The starting design was a 120-residue nanobody modelled against a largely helical surface of a HEAT repeat domain-containing protein from Chryseobacterium. All structures and effects on binding described here were computed rather than measured.

Target sequence: MEYKNYNYKNKSEVIKMLENNQNVIEVIIGAINGIDDQKWLEEICIEYILDEDFGIARTAIYGIGDIARIYNNLMNKKIIQDRFNQVKNEKLKFVIQEVNEDLDIFLK

Starting nanobody: EVQLVESGGGLVQPGGSLTLSCAASGFTFSSYYMAWYRQAPGKKRELVAGVNIYGDTIYMDSVKGRFTISRDNAKNSVYLQMNSLRAEDTAVYYCAAIGSFIRPGDHYYWGQGTLVTVSS

The two are predicted to dock like this:
């Protein structure tokens, strides 16, 4: 996946793009970069952890790790772990393992 | 080239104080989580203290109240003030920078370490 430095600052713009199924990966990345609202960002990522598209699900899972790094906290830790436990794809389980190792650092 | 250069380690008596410094270059310092880790002989490397991009801090339990992490984004530097040092604080201390999973660049950068010895 080619990464661009997306930066969105408007929640309404992000919601509109996601509702229209427009560039979901880039929109998740851009929201995390541009919007300072931890709860809202977590809710966005949580929606996509179990997505059927591998790239979208991976981005959401990595996004959780980035939110924890930014804020030293996760507000929805139990819900996030419940969603992580439902993931079936073996490559995504490795992604989850990487994120969980970082969560042990950031959520002390 | 990314560089993290620690300084300030040395020999100190129990109850003493040291200030560790870490000078960073080669990356956008203000967008990275900064941390101090330590590794004593025969032990796993462990997080000592961390500071996020907003200046919020975390500490391992055994150092709370004794150590203070701080960052100065204008100087691309992170510091560890260590007070009331104990023999169990003896370790090599490493500066670390932790970045985004989903942006370009390495997720972790590490310094070479600085030795702190607390001897009775």
């Amino acid at each position: 996946m080619e990464y661009k430095n997306y930066n969105y600052k408007n929640k309404s713009e992000v919601i509109k793009m996601l509702e229209n199924n427009q560039n979901v990966i880039e929109v998740i990345i851009g929201a995390i970069n541009g919007i300072d609202d931890q709860k809202w960002l977590e809710e966005i990522c949580i929606e996509y952890i179990l997505d059927e598209d591998f790239g979208i699900a991976r981005t959401a899972i990595y996004g959780i790790g980035d939110i924890a790094r930014i804020y030293n906290n996760l507000m929805n830790k139990k819900i996030i772990q419940d969603r992580f436990n439902q993931v079936k794809n073996e490559k995504l389980k490795f992604v989850i393992q990487e994120v969980n190792e970082d969560l042990d650092i950031f959520l002390k | 080239e990314v560089q993290l250069v620690e300084s300030g380690g040395g020999l100190v008596q129990p109850g003493g104080s040291l200030t560790l410094s870490c000078a960073a270059s080669g990356f956008t310092f203000s967008s990275y989580y900064m941390a101090w880790y330590r590794q004593a002989p025969g032990k796993k490397r462990e997080l000592v203290a961390g500071v996020n991009i907003y200046g919020d801090t975390i500490y391992m339990d055994s150092v709370k109240g004794r150590f203070t992490i701080s960052r100065d984004n204008a100087k691309n530097s992170v510091y560890l003030q260590m007070n009331s040092l104990r023999a169990e604080d003896t370790a090599v201390y490493y500066c670390a920078a932790i970045g985004s999973f989903i942006r370009p660049g390495d997720h972790y950068y590490w310094g070479q370490g600085t030795l702190v010895t607390v001897s009775s």

Numbering runs sequentially along each chain. The nanobody's CDR3 supplied much of the interface: I98 lay against target F106, S100 hydrogen-bonded to target D66, F101 and I102 both touched target Y62, and H107 and Y108 hydrogen-bonded to target D102. From CDR1, Y33 rested on target R69 and F106, while CDR2 met the target's I70, Y71 and N72. Each variant was built on the best design available at the time, called the parent sequence, and compared with it.

## Variant 1: Y108W

The Y108W variant was predicted to be about as effective a binder as the starting design, which remained the parent sequence. The CDR3 tyrosine had touched target D102 and I105 and hydrogen-bonded to the aspartate. Tryptophan kept only the I105 contact, suggesting that this hydrogen bond was dispensable.

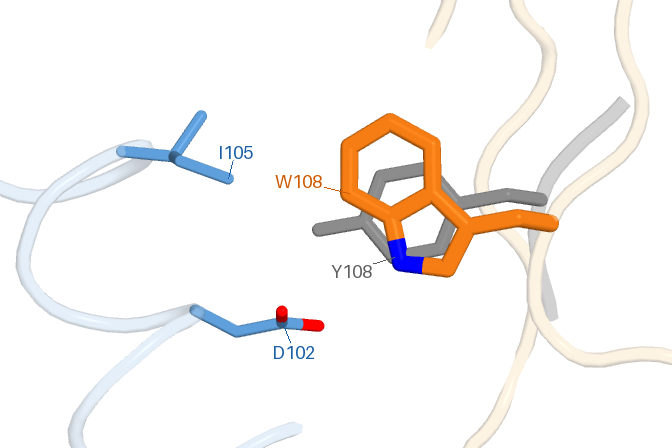
Y108W, with the old side chain in gray, the new one in orange, and target D102 and I105 in blue. Each close-up shows one of several predicted models, with close polar atoms joined by dashes; the description keeps to bonds found in a majority of the models.

## Variant 2: I102L

The I102L variant was expected to bind more tightly and became the parent sequence. In CDR3, isoleucine had rested against target I29 and Y62. Leucine kept both and also reached target T59, while binder I98 gained contact with target I105. The two side chains are isomers, so moving the branch one carbon outward probably improved the fit to these helices.

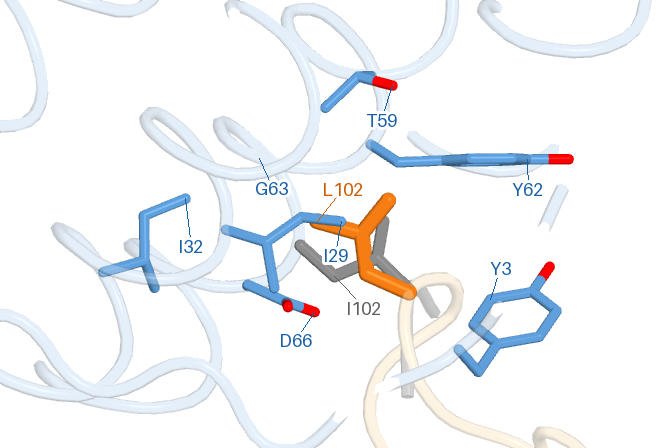
I102L among target residues including I29, T59 and Y62.

## Variant 3: S31R

For S31R, predicted binding fell. This CDR1 position hydrogen-bonded to target R69 through its backbone both before and after, and the arginine side chain found no partner. Elsewhere, binder I98 lost target I105 and binder F101 gained target G65, small shifts that did not clearly explain the decline.

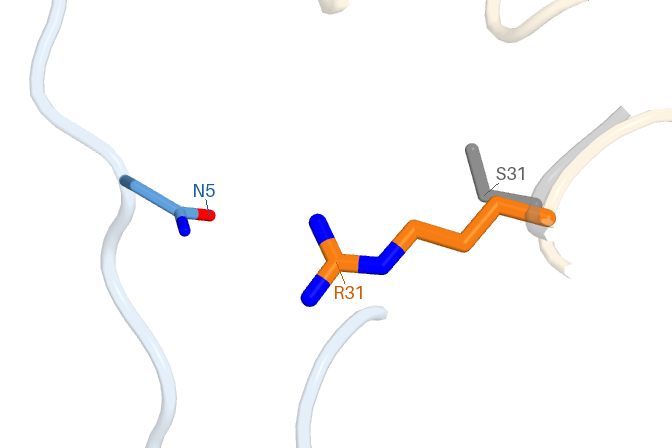
S31R with target N5.

## Variant 4: F101T

F101T gave a weaker predicted binder than the parent sequence. The CDR3 phenylalanine had spanned target Y62, E98, V99 and D102. Threonine touched only Y62, adding a hydrogen bond to its backbone. That bond apparently could not compensate for a side chain too short to reach the helix bearing the other residues.

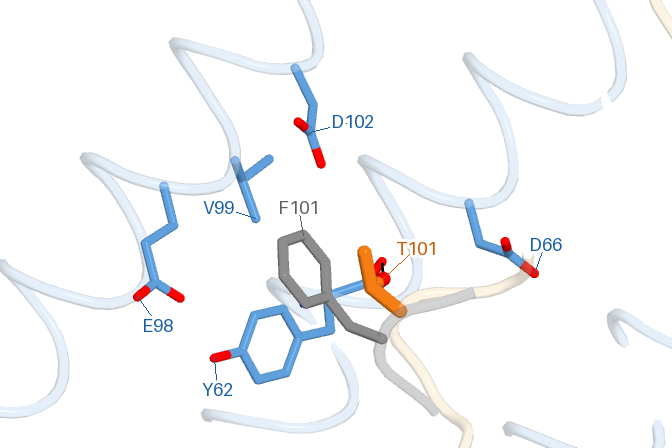
F101T with target Y62, D66, E98, V99 and D102.

## Variant 5: D56S

The D56S variant was expected to bind about as tightly as the parent sequence and was not kept. Either residue at this CDR2 position hydrogen-bonded to target N72 through its own backbone, which may be why removing the charge mattered little. Binder R103 lost its hydrogen bond to target N33 without evident cost.

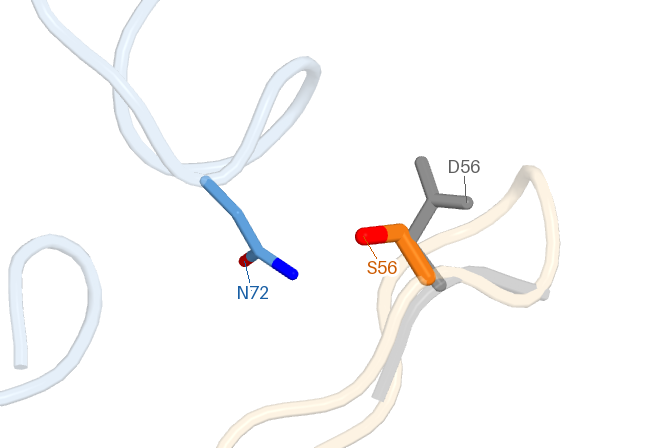
D56S beside target N72.

## Variant 6: S100L

With S100L, computed binding fell sharply. The small CDR3 serine had hydrogen-bonded to target D66, whereas leucine lay against D66 and I70 with no donor to offer. Covering a carboxylate with hydrocarbon is generally costly, and contact changes in all three CDRs suggested that the added bulk was also hard to accommodate.

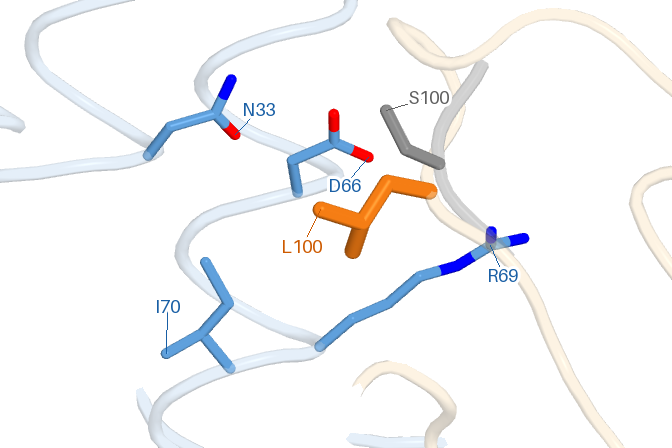
S100L with target N33, D66, R69 and I70.

## Variant 7: T57H

T57H yielded a binder modelled as roughly equal to the parent sequence, which stayed in place. Threonine and histidine alike only grazed target N72 from CDR2, so the position was probably too peripheral to matter much. A new hydrogen bond between binder R103 and target Y3 brought no clear benefit.

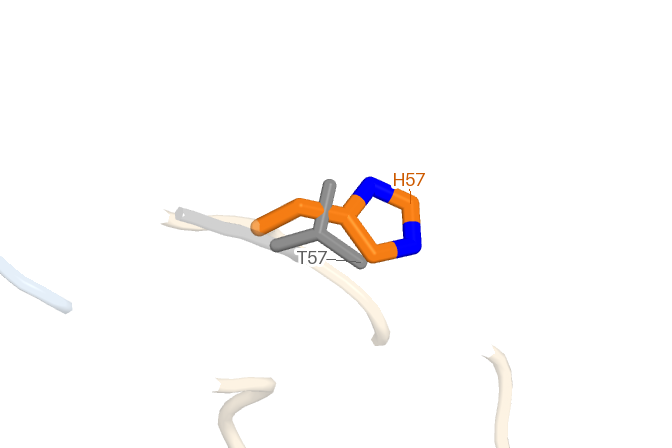
T57H, with no target residue near enough to be drawn.

## Variant 8: I98S

The I98S variant was expected to bind far more weakly than the parent sequence. The CDR3 isoleucine had covered target I105 and F106, a hydrophobic patch that a small polar serine would suit poorly. The variant could not be placed reliably on the target, so this explanation rested on the old contacts alone.

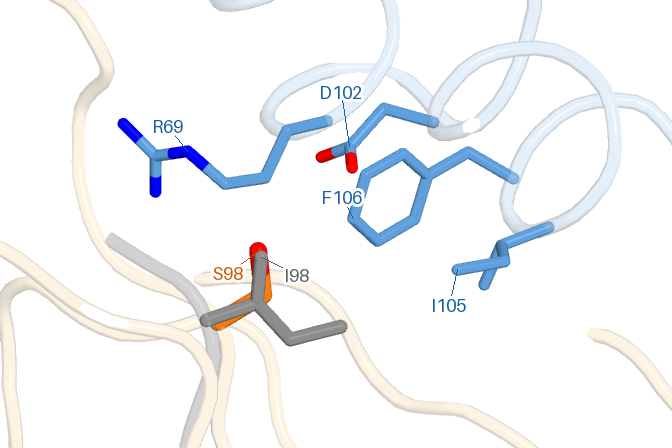
I98S with target R69, D102, I105 and F106.

## Variant 9: L102T

For L102T, modelled binding declined. Threonine retained target I29 but gave up leucine's contacts with target T59 and Y62, and neighboring CDR3 contacts shifted. Like the original isoleucine, threonine branches close to the backbone, and it is also shorter and more polar. Both comparisons pointed to a preference for leucine's nonpolar reach.

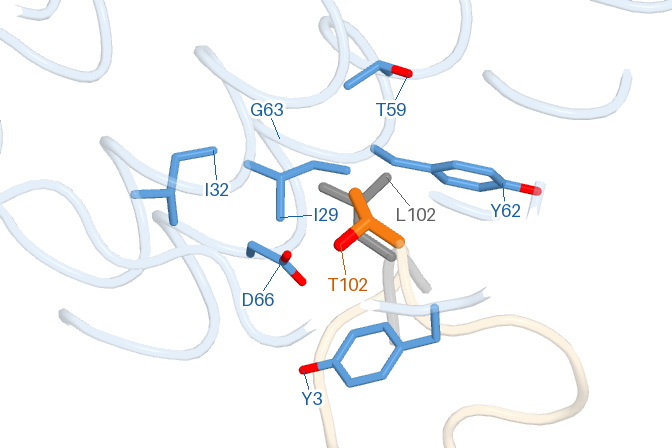
L102T among target residues including I29, T59 and Y62.

## Variant 10: S100N

S100N made the nanobody a weaker predicted binder. Serine's hydrogen bond to target D66 gave way to simple contact, and asparagine bonded to target R69 instead. Although the backbone of binder L102 picked up a bond to D66, the larger amide seemed to fit this site less well than a compact hydroxyl.

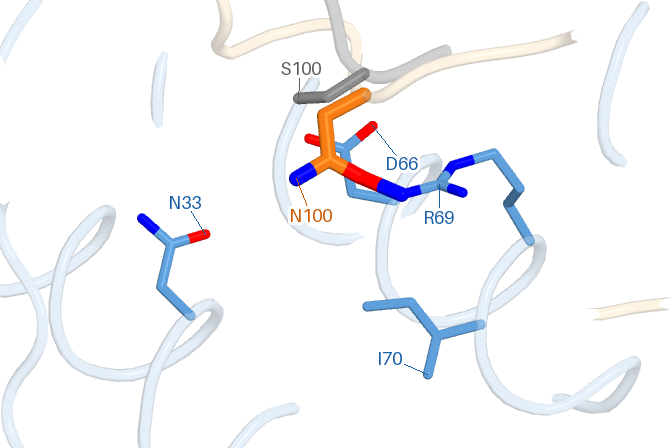
S100N with target N33, D66, R69 and I70.

## Variant 11: Y33D

Much weaker binding was expected of Y33D than of the parent sequence. The CDR1 tyrosine had lain against target R69 and F106. Aspartate formed a salt bridge with R69 but lost F106, and CDR2 shed contacts with target Y71 and N72. The new charge pair was apparently a poor exchange for the ring and the packing around it.

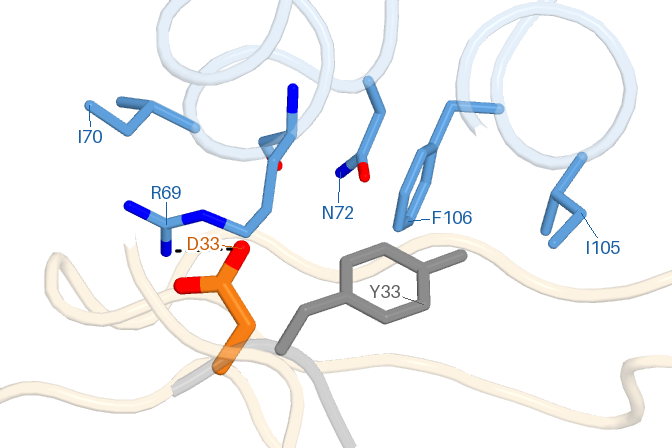
Y33D with target R69, I70, N72, I105 and F106.

## Variant 12: Y33L

For Y33L, binding was predicted to fall. Leucine still touched target R69 and F106, so the contacts alone did not account for the loss. A flat aromatic ring may meet the guanidinium and phenyl groups better than a branched chain does, with leucine preserving more of that packing than aspartate had.

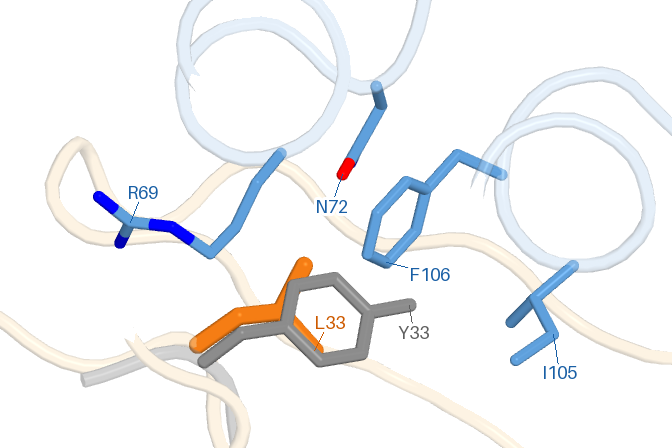
Y33L with target R69, N72, I105 and F106.

## Variant 13: I98D

I98D produced a far weaker predicted binder. As with serine, no dependable bound arrangement emerged, leaving the new contacts unknown. A charge would be poorly accommodated where isoleucine had met target I105 and F106, and the two substitutions together implied a need for a hydrophobic side chain here.

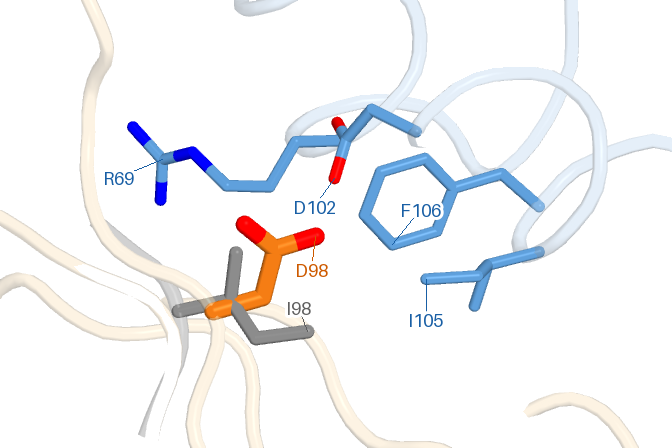
I98D with target R69, D102, I105 and F106.

## Variant 14: F101R

The F101R variant was expected to bind more tightly and became the parent sequence, carrying I102L with it. Phenylalanine had lain beside the acidic target residues E98 and D102 without complementing their charge. Arginine formed salt bridges with both while still resting on target Y62. This pairing appeared to outweigh the loss of contact with target V99 and of the hydrogen bonds from binder R103 and H107.

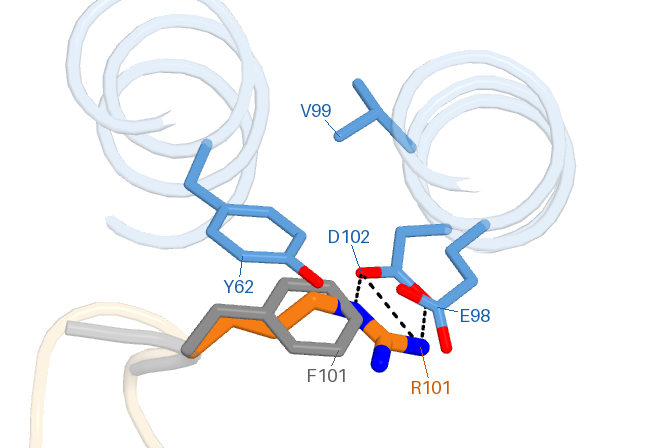
F101R with target Y62, E98, V99 and D102.

## Variant 15: R101Y

With R101Y, computed binding dropped below that of the new parent sequence. Tyrosine touched more of the target, adding G65 and V99, and hydrogen-bonded to target D102 and, through its backbone, to target D66. Both salt bridges were gone, however, suggesting that charge counted for more here than breadth of contact.

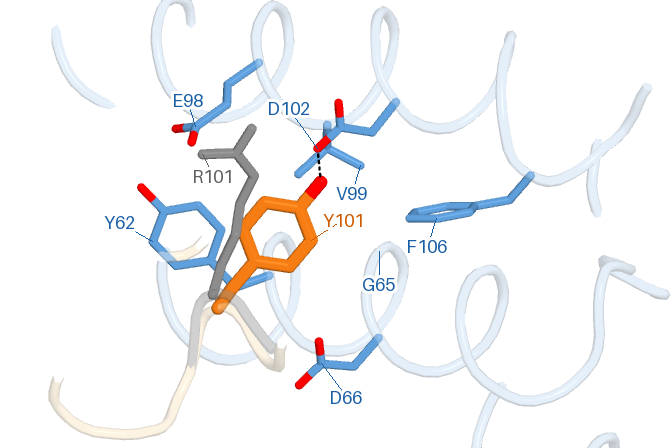
R101Y among target residues including Y62, D66, E98 and D102.

## Variant 16: R101S

R101S was modelled as a weaker binder than the parent sequence. Like threonine earlier, serine touched target Y62 and bonded to its backbone but fell short of target E98 and D102. Hydrogen bonds gained by binder G99 and H107 apparently did not replace arginine's length and charge.

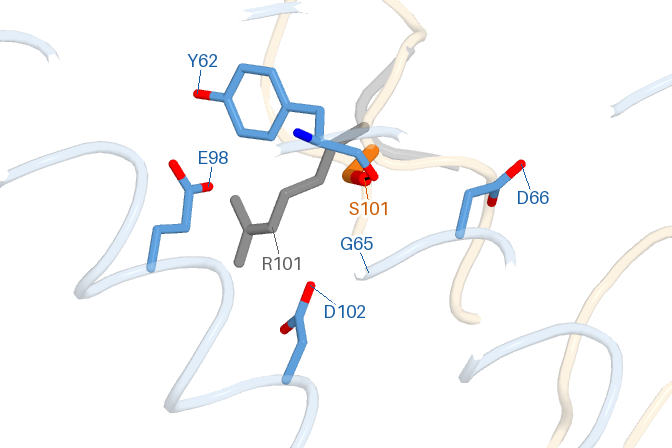
R101S with target Y62, G65, D66, E98 and D102.

## Variant 17: N52Y

The N52Y variant was expected to bind much more weakly. In CDR2, asparagine had sat against target I70 and N72 and hydrogen-bonded to the I70 backbone. Tyrosine kept N72 but transferred its other contact and its hydrogen bond to target F106. The short amide's attachment at I70 was probably a specific fit that the bulky ring could not reproduce.

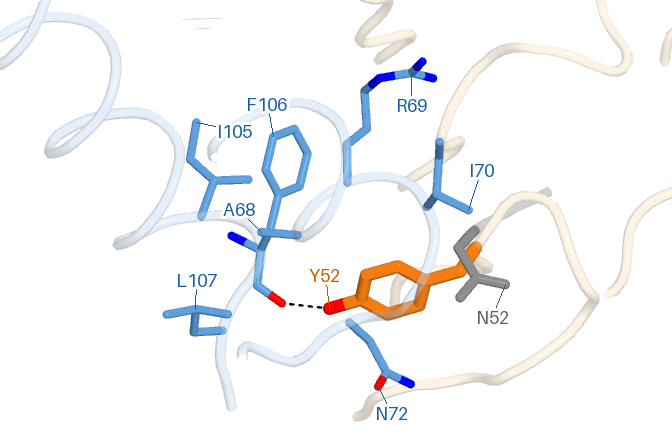
N52Y among target residues including I70, N72 and F106.

## Variant 18: S100N alongside R101

For S100N, now made in the parent sequence containing R101, predicted binding fell steeply. This time asparagine preserved a hydrogen bond to target D66, although binder L102 lost contact with that residue. The contacts did not explain so large a decline, but every replacement of this serine was consistent with a site that had little spare room.

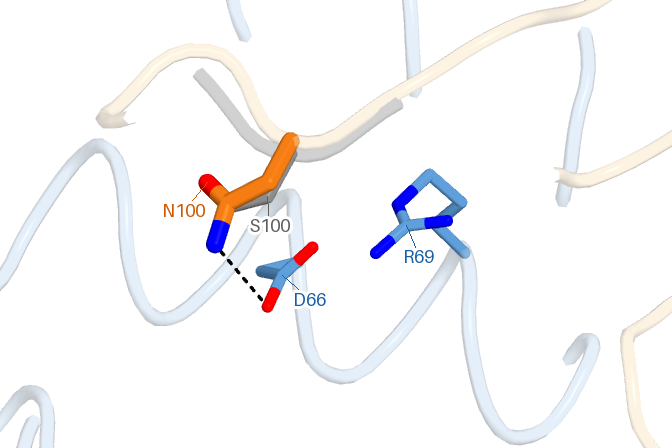
S100N with target D66 and R69.

## Variant 19: Y54R

Y54R gave a stronger predicted binder than the parent sequence and was kept. The CDR2 tyrosine had leaned on target I70 and Y71. Arginine maintained both contacts and added a salt bridge to D36 in a target loop. As at binder position 101, the gain plausibly came from reaching a carboxylate while continuing to pack against nearby residues.

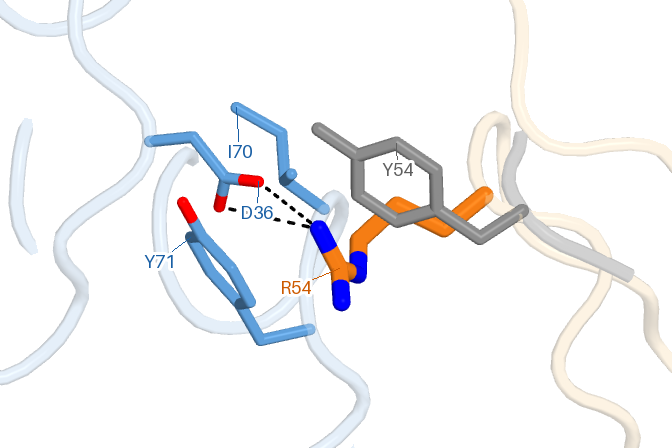
Y54R with target D36, I70 and Y71.

## The resulting design and the target's preferences

The best design was Y54R/F101R/I102L. It was predicted to bind far better than the starting nanobody, and its interface was modelled with confidence.

Final nanobody: EVQLVESGGGLVQPGGSLTLSCAASGFTFSSYYMAWYRQAPGKKRELVAGVNIRGDTIYMDSVKGRFTISRDNAKNSVYLQMNSLRAEDTAVYYCAAIGSRLRPGDHYYWGQGTLVTVSS

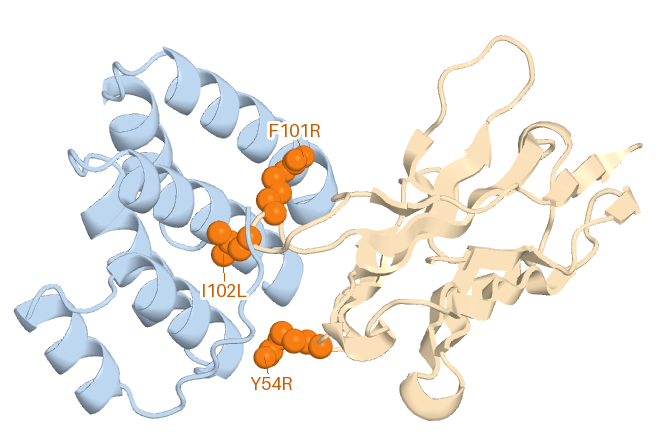
The whole final complex, with the target in pale blue, the binder in pale orange and the side chains of Y54R/F101R/I102L as orange spheres.

The predictions favored a binder that combined close hydrophobic packing with positive charge placed within reach of the target's acids. The packing came from a nonpolar I98 and an aromatic Y33 around target F106, and from leucine at binder position 102 against target I29, T59 and Y62. The charge came from arginine at binder position 101, paired with target E98 and D102, and at position 54, paired with target D36. Compact polar residues were preferred at two further sites, with binder S100 bonded to target D66 and binder N52 to the backbone of target I70.

The same predictions argued against enlarging binder positions 52 and 100, putting small polar or acidic residues at 98, shortening 101 or 102, or removing the ring at 33. Positions 56, 57 and 108 each tolerated the one substitution tried. Charge alone was not rewarded: an unpaired arginine at binder position 31 lowered predicted binding, as did a salt bridge at position 33 that came at the cost of packing. Charged side chains were favored where they found a partner and kept most of the packing already in place.